# Designing a minibinder for a tetracycline repressor-like protein

The target is a tetracycline repressor-like C-terminal domain-containing protein from Actinomycetes, possibly a single domain of it: MTRYLEALYHFLTRSHAGAAYRALLGEAQHDPEIAALLAGRDILGDTARAVVSRVAPGADPDRATGLLIGPMFFWVLSGRDPARLDPPDLARIFLAEVSPGKTACG

The starting binder has 81 residues: MSKKRKKRFEKLAGTFFDQAADFTYNISVDILGMSEEEAEAIVDEERKAIFEAMAKFAPGEIKTLEDYDALLEKVRREINQ

Predicted structure:
């Protein structure tokens, strides 16, 4: 999990692809065709769901995916300092939240 | 969409999707434990799905998978300038 979040962190913050993705999301706010393209081809969401399904098979995949990557997307998209993100800590928090005794209710 | 906005979109989309393919491959192998063959198949399916979506979005310009690949190559050259 930590390795996945570190890879996502680097992709979003330290690559041309991360900058392009943020700009595309901005365009999608004003262009419904771009919004439909990104919604229909949610590559980052798809890989996150695959990781979630491996690590937390009992959890609701859509909810668990949002818990996993949502904080990172929020920091990156809101212009907050990405150096304040802590992928190992996010991984620890996510795993605690989706542990079988917590998400299975029983 | 104006020609100027269309060119900007193609540059952004090409940049993101090209590097997203590498990201998908690396996650598939390094995190999900797939074989290289399995990861390549996933990336190939992703590439085809993106092409189909972009062909619907950009009528008349991206008609074949080769057109999509050419877009990615053009964008790579622009990034290196």
């Amino acid at each position: 999990m930590t390795r996945y979040l570190e890879a996502l962190y680097h992709f979003l913050t330290r690559s041309h692809a991360g900058a392009a993705y943020r700009a595309l999301l901005g365009e999608a706010q004003h262009d419904p065709e771009i919004a439909a393209l990104l919604a229909g081809r949610d590559i980052l969401g798809d890989t996150a769901r695959a990781v979630v399904s491996r690590v937390a098979p009992g959890a609701d995949p859509d909810r668990a995916t949002g818990l996993l990557i949502g904080p990172m997307f929020f920091w990156v998209l809101s212009g907050r300092d990405p150096a304040r993100l802590d992928p190992p800590d996010l991984a620890r928090i996510f795993l605690a939240e989706v542990s079988p005794g917590k998400t299975a209710c029983g | 969409m104006s020609k100027k906005r269309k060119k900007r979109f193609e540059k952004l989309a090409g940049t993101f999707f090209d590097q997203a393919a590498d990201f998908t491959y690396n996650i598939s192998v390094d995190i999900l434990g797939m074989s290289e063959e399995e990861a390549e198949a996933i990336v190939d399916e992703e590439r085809k799905a993106i092409f189909e979506a972009m062909a619907k979005f950009a009528p008349g310009e991206i008609k074949t998978l080769e057109d999509y690949d050419a877009l990615l190559e053009k964008v790579r050259r622009e990034i290196n300038q």

The site is mostly helical. Target Phe11, Leu24, Leu37, Ile43 and Leu44 form a hydrophobic surface, accompanied by charged Glu27, Asp31, Glu33, Arg41 and Asp46. The binder's first helix makes most of the contacts, supported by its second. All structures and outcomes here are computed predictions, plausible but untested by experiment.

Each round makes swaps in the parent sequence, meaning the best binder so far. Target residues are always labelled as such; all others are the binder's.

## Round 1

Problem: The claim is that Leu12→Val + Phe17→Trp + Ala20→Leu improves on the parent sequence. Agree or disagree?

Solution: Disagree; predicted binding is far worse. In the parent sequence, Leu12 rests against target Ala20, Ala23 and Leu24, while Phe17 and Ala20 meet target Ile43. The variant cannot be placed reliably. Shrinking one side chain and enlarging two may spoil the first helix's fit.

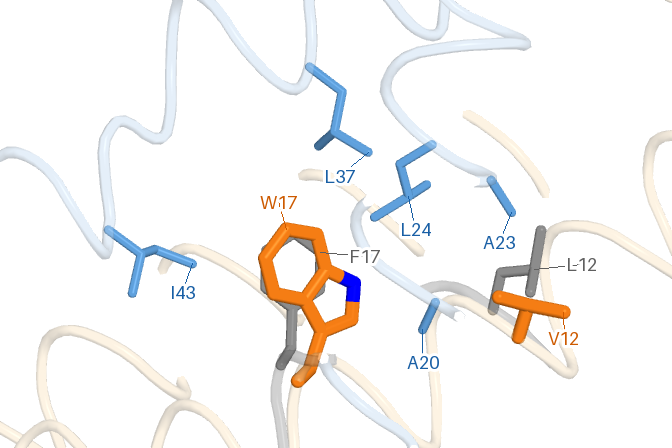
Leu12→Val and Phe17→Trp, with old side chains gray and new ones orange, near target Ala20, Leu24 and Ile43 in blue. The close-ups each come from a single predicted structure, whose polar contacts are dashed; some don't hold up in repeat predictions, and the text doesn't count them.

## Round 2

Problem: Suppose Arg5→Leu + Leu32→Phe + Met54→Ser were introduced. What would happen to binding?

Solution: It would probably weaken greatly. Arg5 can no longer form its salt bridge with target Asp31, a ring replaces Leu32 beside target Ala50 and Val51, and Met54, which grazes target Leu37, turns polar. No dependable arrangement emerges to show which matters most.

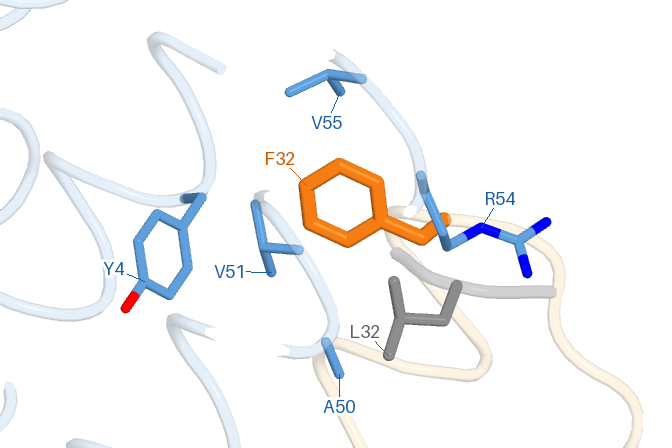
Leu32→Phe beside target Ala50, Val51 and Arg54.

## Round 3

Problem: Does Phe16→Tyr + Gln19→Met + Thr24→Pro enhance affinity over the parent sequence?

Solution: No, predicted affinity is diminished. Tyr16 keeps most of the old ring's neighbours, trading target Leu44 for Ile43. Met19 loses the hydrogen bond to the backbone of target Ala17. Position 24 shifts from target Thr47 to Ile43, and proline, lacking a backbone amide hydrogen, may strain the helix.

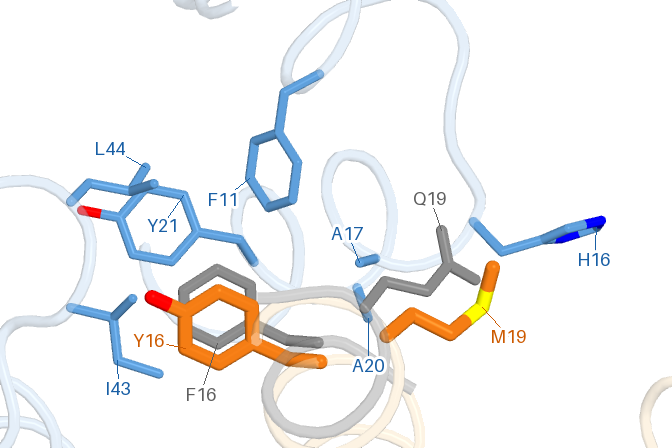
Phe16→Tyr and Gln19→Met near target Phe11, Ala17 and Tyr21.

## Round 4

Problem: Phe23→Met + Ile27→Leu makes a better binder. Agree or disagree?

Solution: Disagree; it is predicted to bind worse. Phe23 spans target Ala7, Leu8, Phe11 and Leu44, whereas methionine reaches only target Leu8 and Phe11. Leu27 keeps target Tyr4 and adds target Thr47, but Ile31 loses that tyrosine. Flexible methionine may fill this hollow less well.

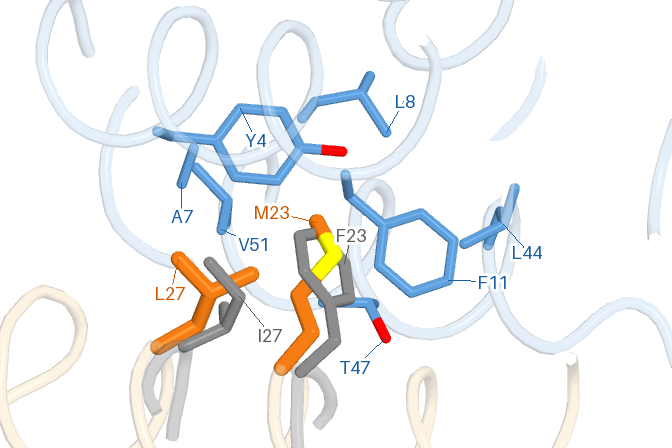
Phe23→Met and Ile27→Leu among target Tyr4, Leu8 and Phe11.

## Round 5

Problem: Suppose the binder carried Ala13→Leu + Ile31→Trp + Ala49→Trp. How would binding respond?

Solution: It would likely fall sharply. Trp31 leaves target Arg3 but reaches target Met1, Val51 and Arg54. Trp49 extends from target Arg41 to Leu37 and Gly40, while Leu13 hardly engages. Although Phe57 loses target Ile34, these mostly added contacts do not explain the drop.

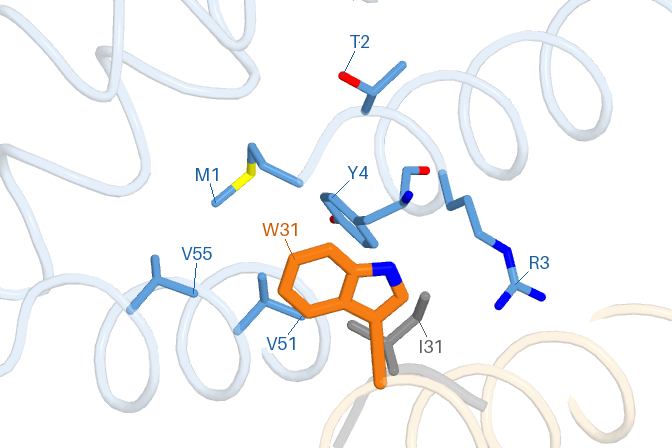
Ile31→Trp near target Met1, Tyr4 and Val51.

## Round 6

Problem: Does Phe23→Leu + Glu46→Asp show enhanced affinity?

Solution: No, computed affinity is comparable. Leu23 holds target Ala7 and Phe11 while giving up target Leu8 and Leu44. On the second helix, Asp46 still meets target Ile43. An aromatic ring at position 23 therefore seems dispensable. The parent sequence stays.

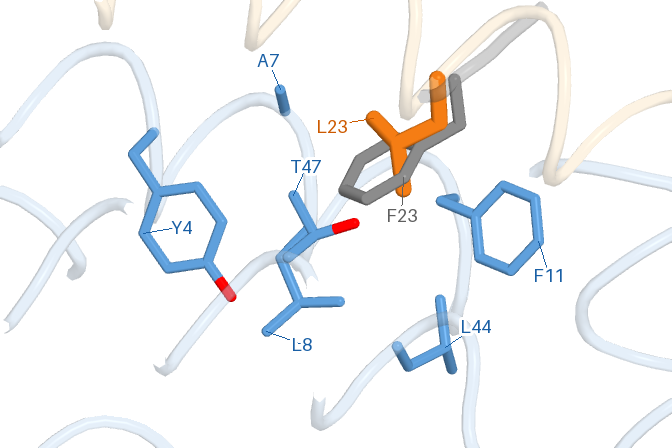
Phe23→Leu beside target Ala7, Leu8 and Phe11.

## Round 7

Problem: Phe16→Leu + Ile31→Leu + Glu46→Asp beats the parent sequence. Agree or disagree?

Solution: Disagree; modelled binding is worse. Leu16 loses target Phe11 and Leu44, gaining target Ile43, while Leu31 keeps the same partners. Asp46 pairs with target Arg41 but approaches the like charge of target Asp46. Lost aromatic packing or repulsion could be responsible.

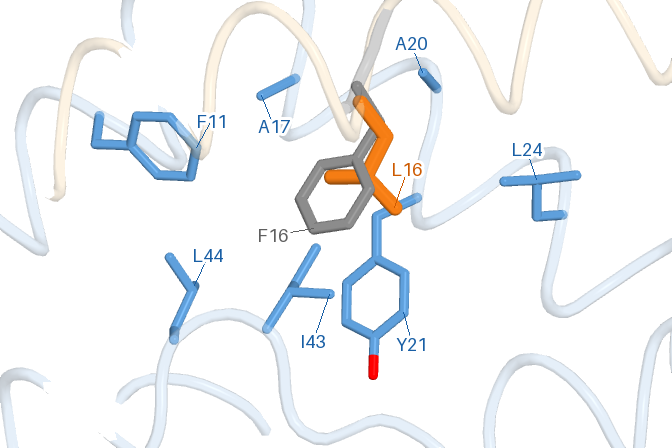
Phe16→Leu among target Phe11, Tyr21 and Leu44.

## Round 8

Problem: Suppose Arg8→Glu + Ala13→Leu + Ala20→Glu were introduced. What would binding do?

Solution: It would probably change little. Glu8 gives up arginine's salt bridge to target Glu27, and Arg5 loses target Asp31. In return, Lys6 pairs with target Glu33, Leu13 settles against target Leu24 and Leu37, and Glu20 adds target Phe11 and Leu44. Gains and losses may cancel, and the swaps are not kept.

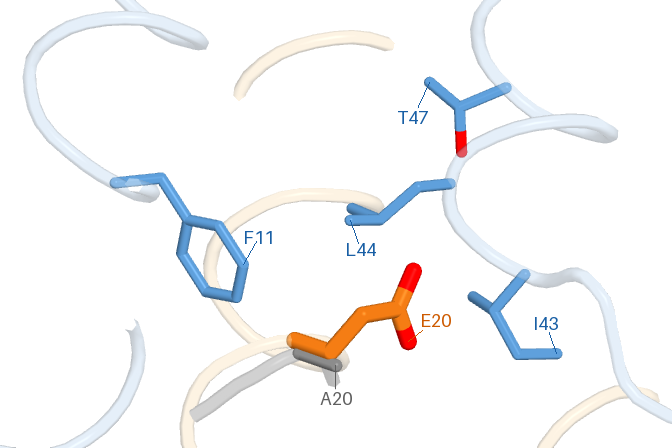
Ala20→Glu near target Phe11, Ile43 and Leu44.

## Round 9

Problem: Does Phe16→Val + Ile27→Gln + Ile31→Glu raise affinity?

Solution: No, expected affinity is greatly diminished, and the binder's placement is uncertain. Valine is much smaller than the ring lying against target Phe11 and Tyr21, and both isoleucines on target Tyr4 become polar. This plausibly removes hydrophobic support at two places along the helix.

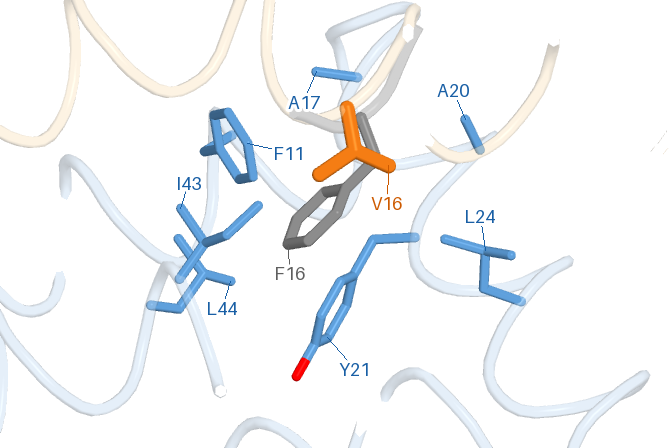
Phe16→Val among target Phe11, Tyr21 and Leu24.

## Round 10

Problem: Phe16→Leu + Phe23→Ile binds better than the parent sequence. Agree or disagree?

Solution: Disagree; the prediction is far worse, with no trustworthy bound structure. Both rings that contact target Phe11 disappear together. Losing both may be too costly, or isoleucine, branched near the backbone, may fit position 23 less well than leucine.

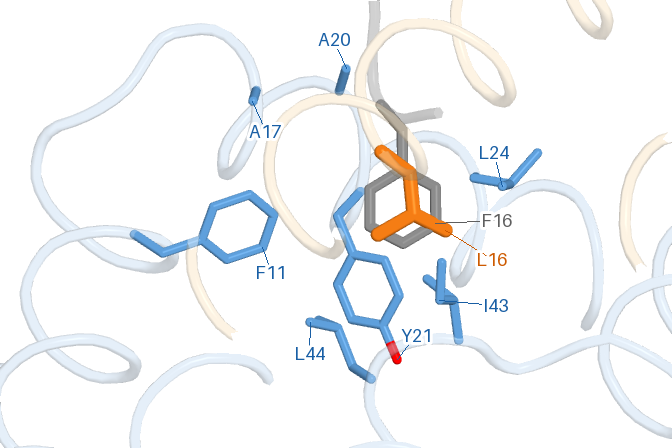
Phe16→Leu near target Phe11, Ala17 and Leu44.

## Round 11

Problem: Suppose the swaps were Ala20→Ser + Ile31→Val + Glu46→His. What would happen?

Solution: Predicted binding would hardly move. Ser20 and His46 retain target Ile43, and Val31 retains target Arg3 and Tyr4. These positions seem to accept some variety, and the parent sequence is unchanged.

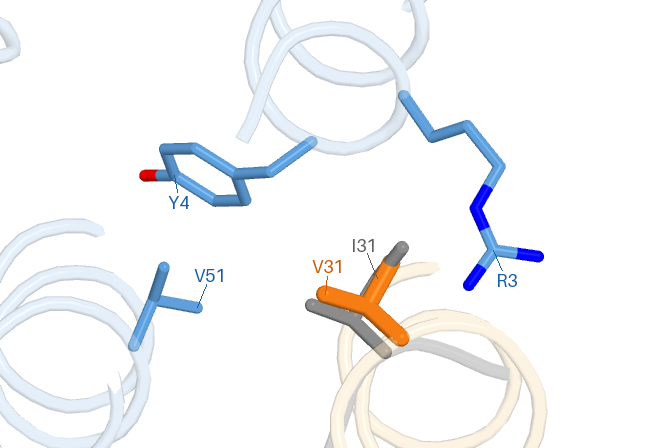
Ile31→Val beside target Arg3, Tyr4 and Val51.

## Round 12

Problem: Does Lys6→Arg + Thr15→Ile + Ile79→Leu enhance affinity?

Solution: Yes, predicted affinity is enhanced, and this becomes the parent sequence. Position 6 still lacks a steady partner, Ile15 keeps target His16 and Ala20, and Leu79, on the third helix, keeps target His16. Unchanged partners leave the gain unexplained, though isoleucine may offer a better nonpolar surface than threonine.

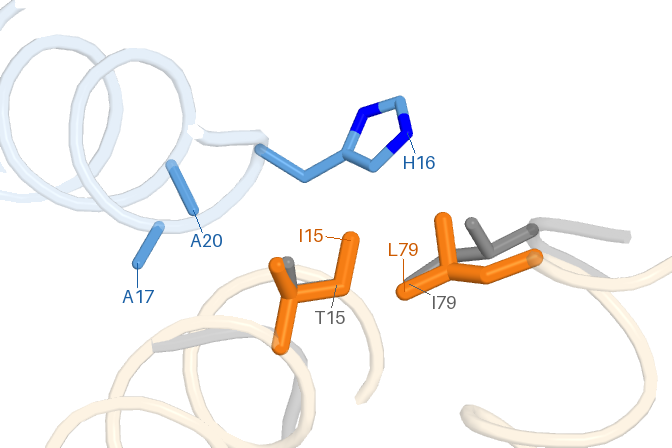
Thr15→Ile and Ile79→Leu around target His16, Ala17 and Ala20.

## Round 13

Problem: Phe23→Ala + Ile31→Leu + Ile50→Phe improves binding. Agree or disagree?

Solution: Disagree; computed binding is worse. Ala23 only brushes target Phe11, probably leaving a gap in place of the ring. Leu31 keeps its partners, but neighbouring Asp30 loses a backbone hydrogen bond with target Arg3. Position 50 moves from target Ile43 to Leu37.

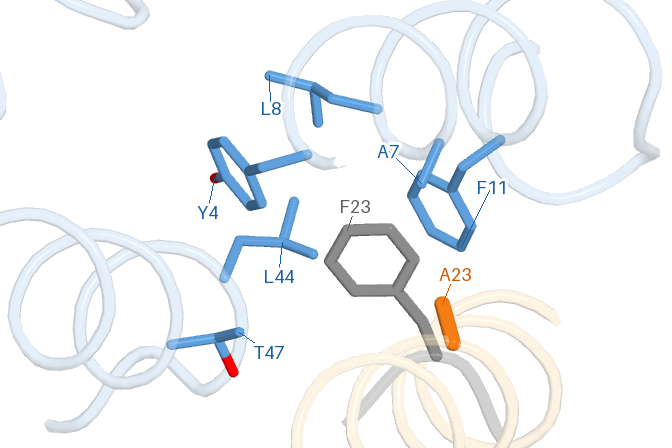
Phe23→Ala among target Ala7, Leu8, Phe11 and Leu44.

## Round 14

Problem: Suppose Ala20→Ser + Phe23→Met were introduced. How would binding fare?

Solution: It would probably weaken. Ser20 loosens its contact with target Ile43, and Met23 loses target Leu44. Serine is tolerated in round 11, so suspicion falls on methionine. Leucine loses that same contact in round 6 without apparent cost, suggesting that shape or flexibility matters more.

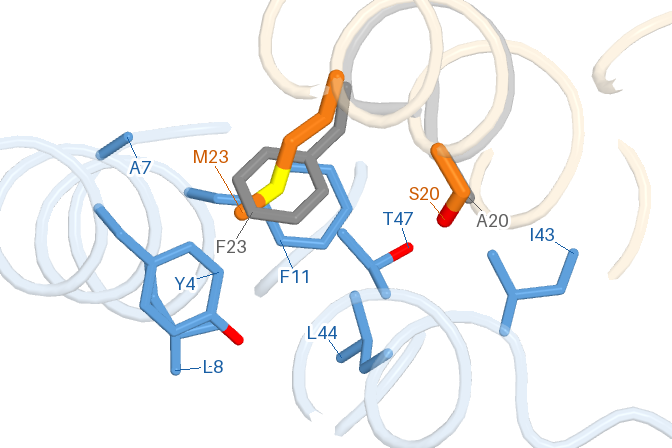
Phe23→Met and Ala20→Ser near target Phe11, Ile43 and Leu44.

## Round 15

Problem: Does Glu46→Tyr + Ala53→Gln show higher affinity than the parent sequence?

Solution: Yes, modelled affinity is higher, and both swaps carry forward. Tyr46 keeps target Ile43, adds packing against target Arg41 and hydrogen-bonds to target Asp46. A neutral ring with a hydroxyl plausibly suits this mixed patch better than an acid. Gln53 also gains target Gly40, so neither swap earns sole credit.

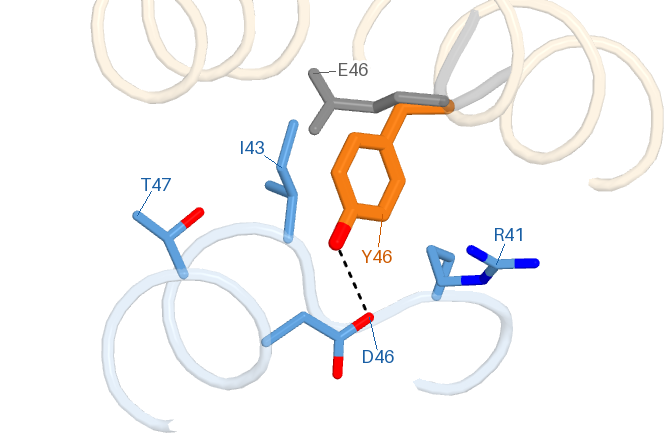
Glu46→Tyr beside target Arg41, Ile43 and Asp46.

## Round 16

Problem: Met1→Val + Phe17→Leu gives a better binder. Agree or disagree?

Solution: Disagree; it is expected to bind far worse. Val1 loses methionine's contact with target Ile34, and Leu17 loses the ring's contact with target Leu37. Arg5 also parts from target Asp31. The shorter side chains may fail to reach this hydrophobic patch.

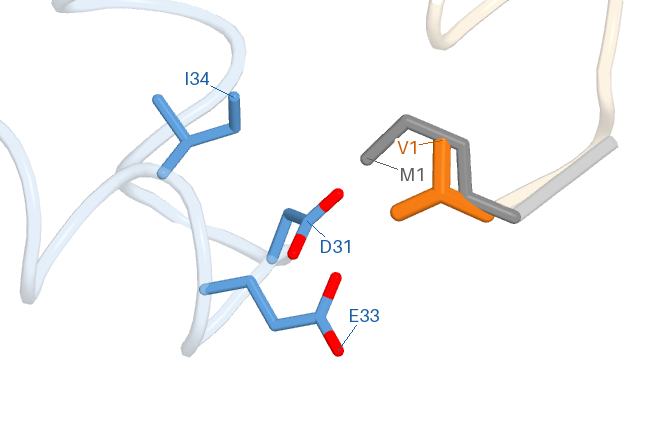
Met1→Val near target Asp31, Glu33 and Ile34.

## Round 17

Problem: Suppose Arg6→Lys + Ile31→Val were made. What would happen to binding?

Solution: Probably very little. Lys6 preserves the positive charge and the salt bridge to target Glu33, while position 31 shifts from target Arg3 to Tyr4. Arg5 loses target Asp31 without evident penalty. The parent sequence stands.

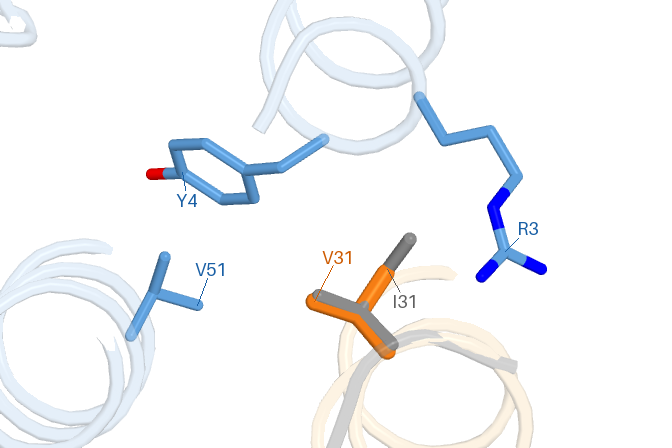
Ile31→Val near target Arg3 and Tyr4.

## What this target wants

The best design carries Lys6→Arg + Thr15→Ile + Glu46→Tyr + Ala53→Gln + Ile79→Leu and is predicted to bind far better than the start: MSKKRRKRFEKLAGIFFDQAADFTYNISVDILGMSEEEAEAIVDEYRKAIFEQMAKFAPGEIKTLEDYDALLEKVRRELNQ

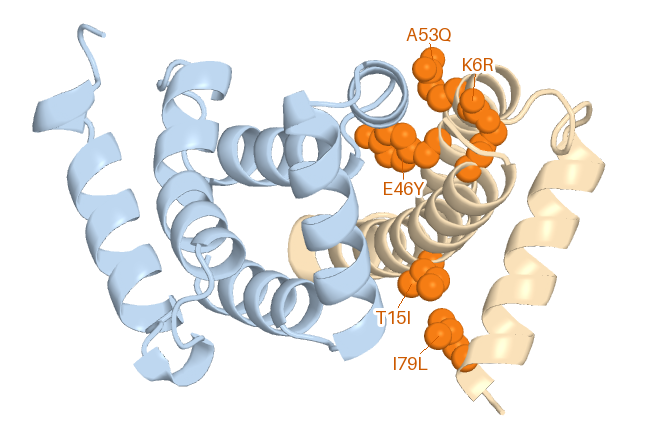
The final complex, with the target pale blue, the binder pale orange and side chains that differ from the start as orange spheres.

The predictions favor a hydrophobic face on the first helix, centred on Phe16 and Phe23 around target Phe11 and extended by Leu12, Phe17, Ile27 and Leu32. Leucine appears acceptable at position 23, as does valine at 31. Gln19 supplies a hydrogen bond, and positive side chains at 5 and 6 complement the target's acids, although individual salt bridges seem expendable.

They also favor Ile15 and Leu79 against target His16, and neutral Tyr46 and Gln53 along target Gly40 to Asp46, with each gain belonging to a group of swaps. With the same caution, they disfavor smaller side chains at 1, 16 and 17, methionine or alanine at 23, proline within the first helix, tryptophans at 31 and 49, and polar residues at both 27 and 31.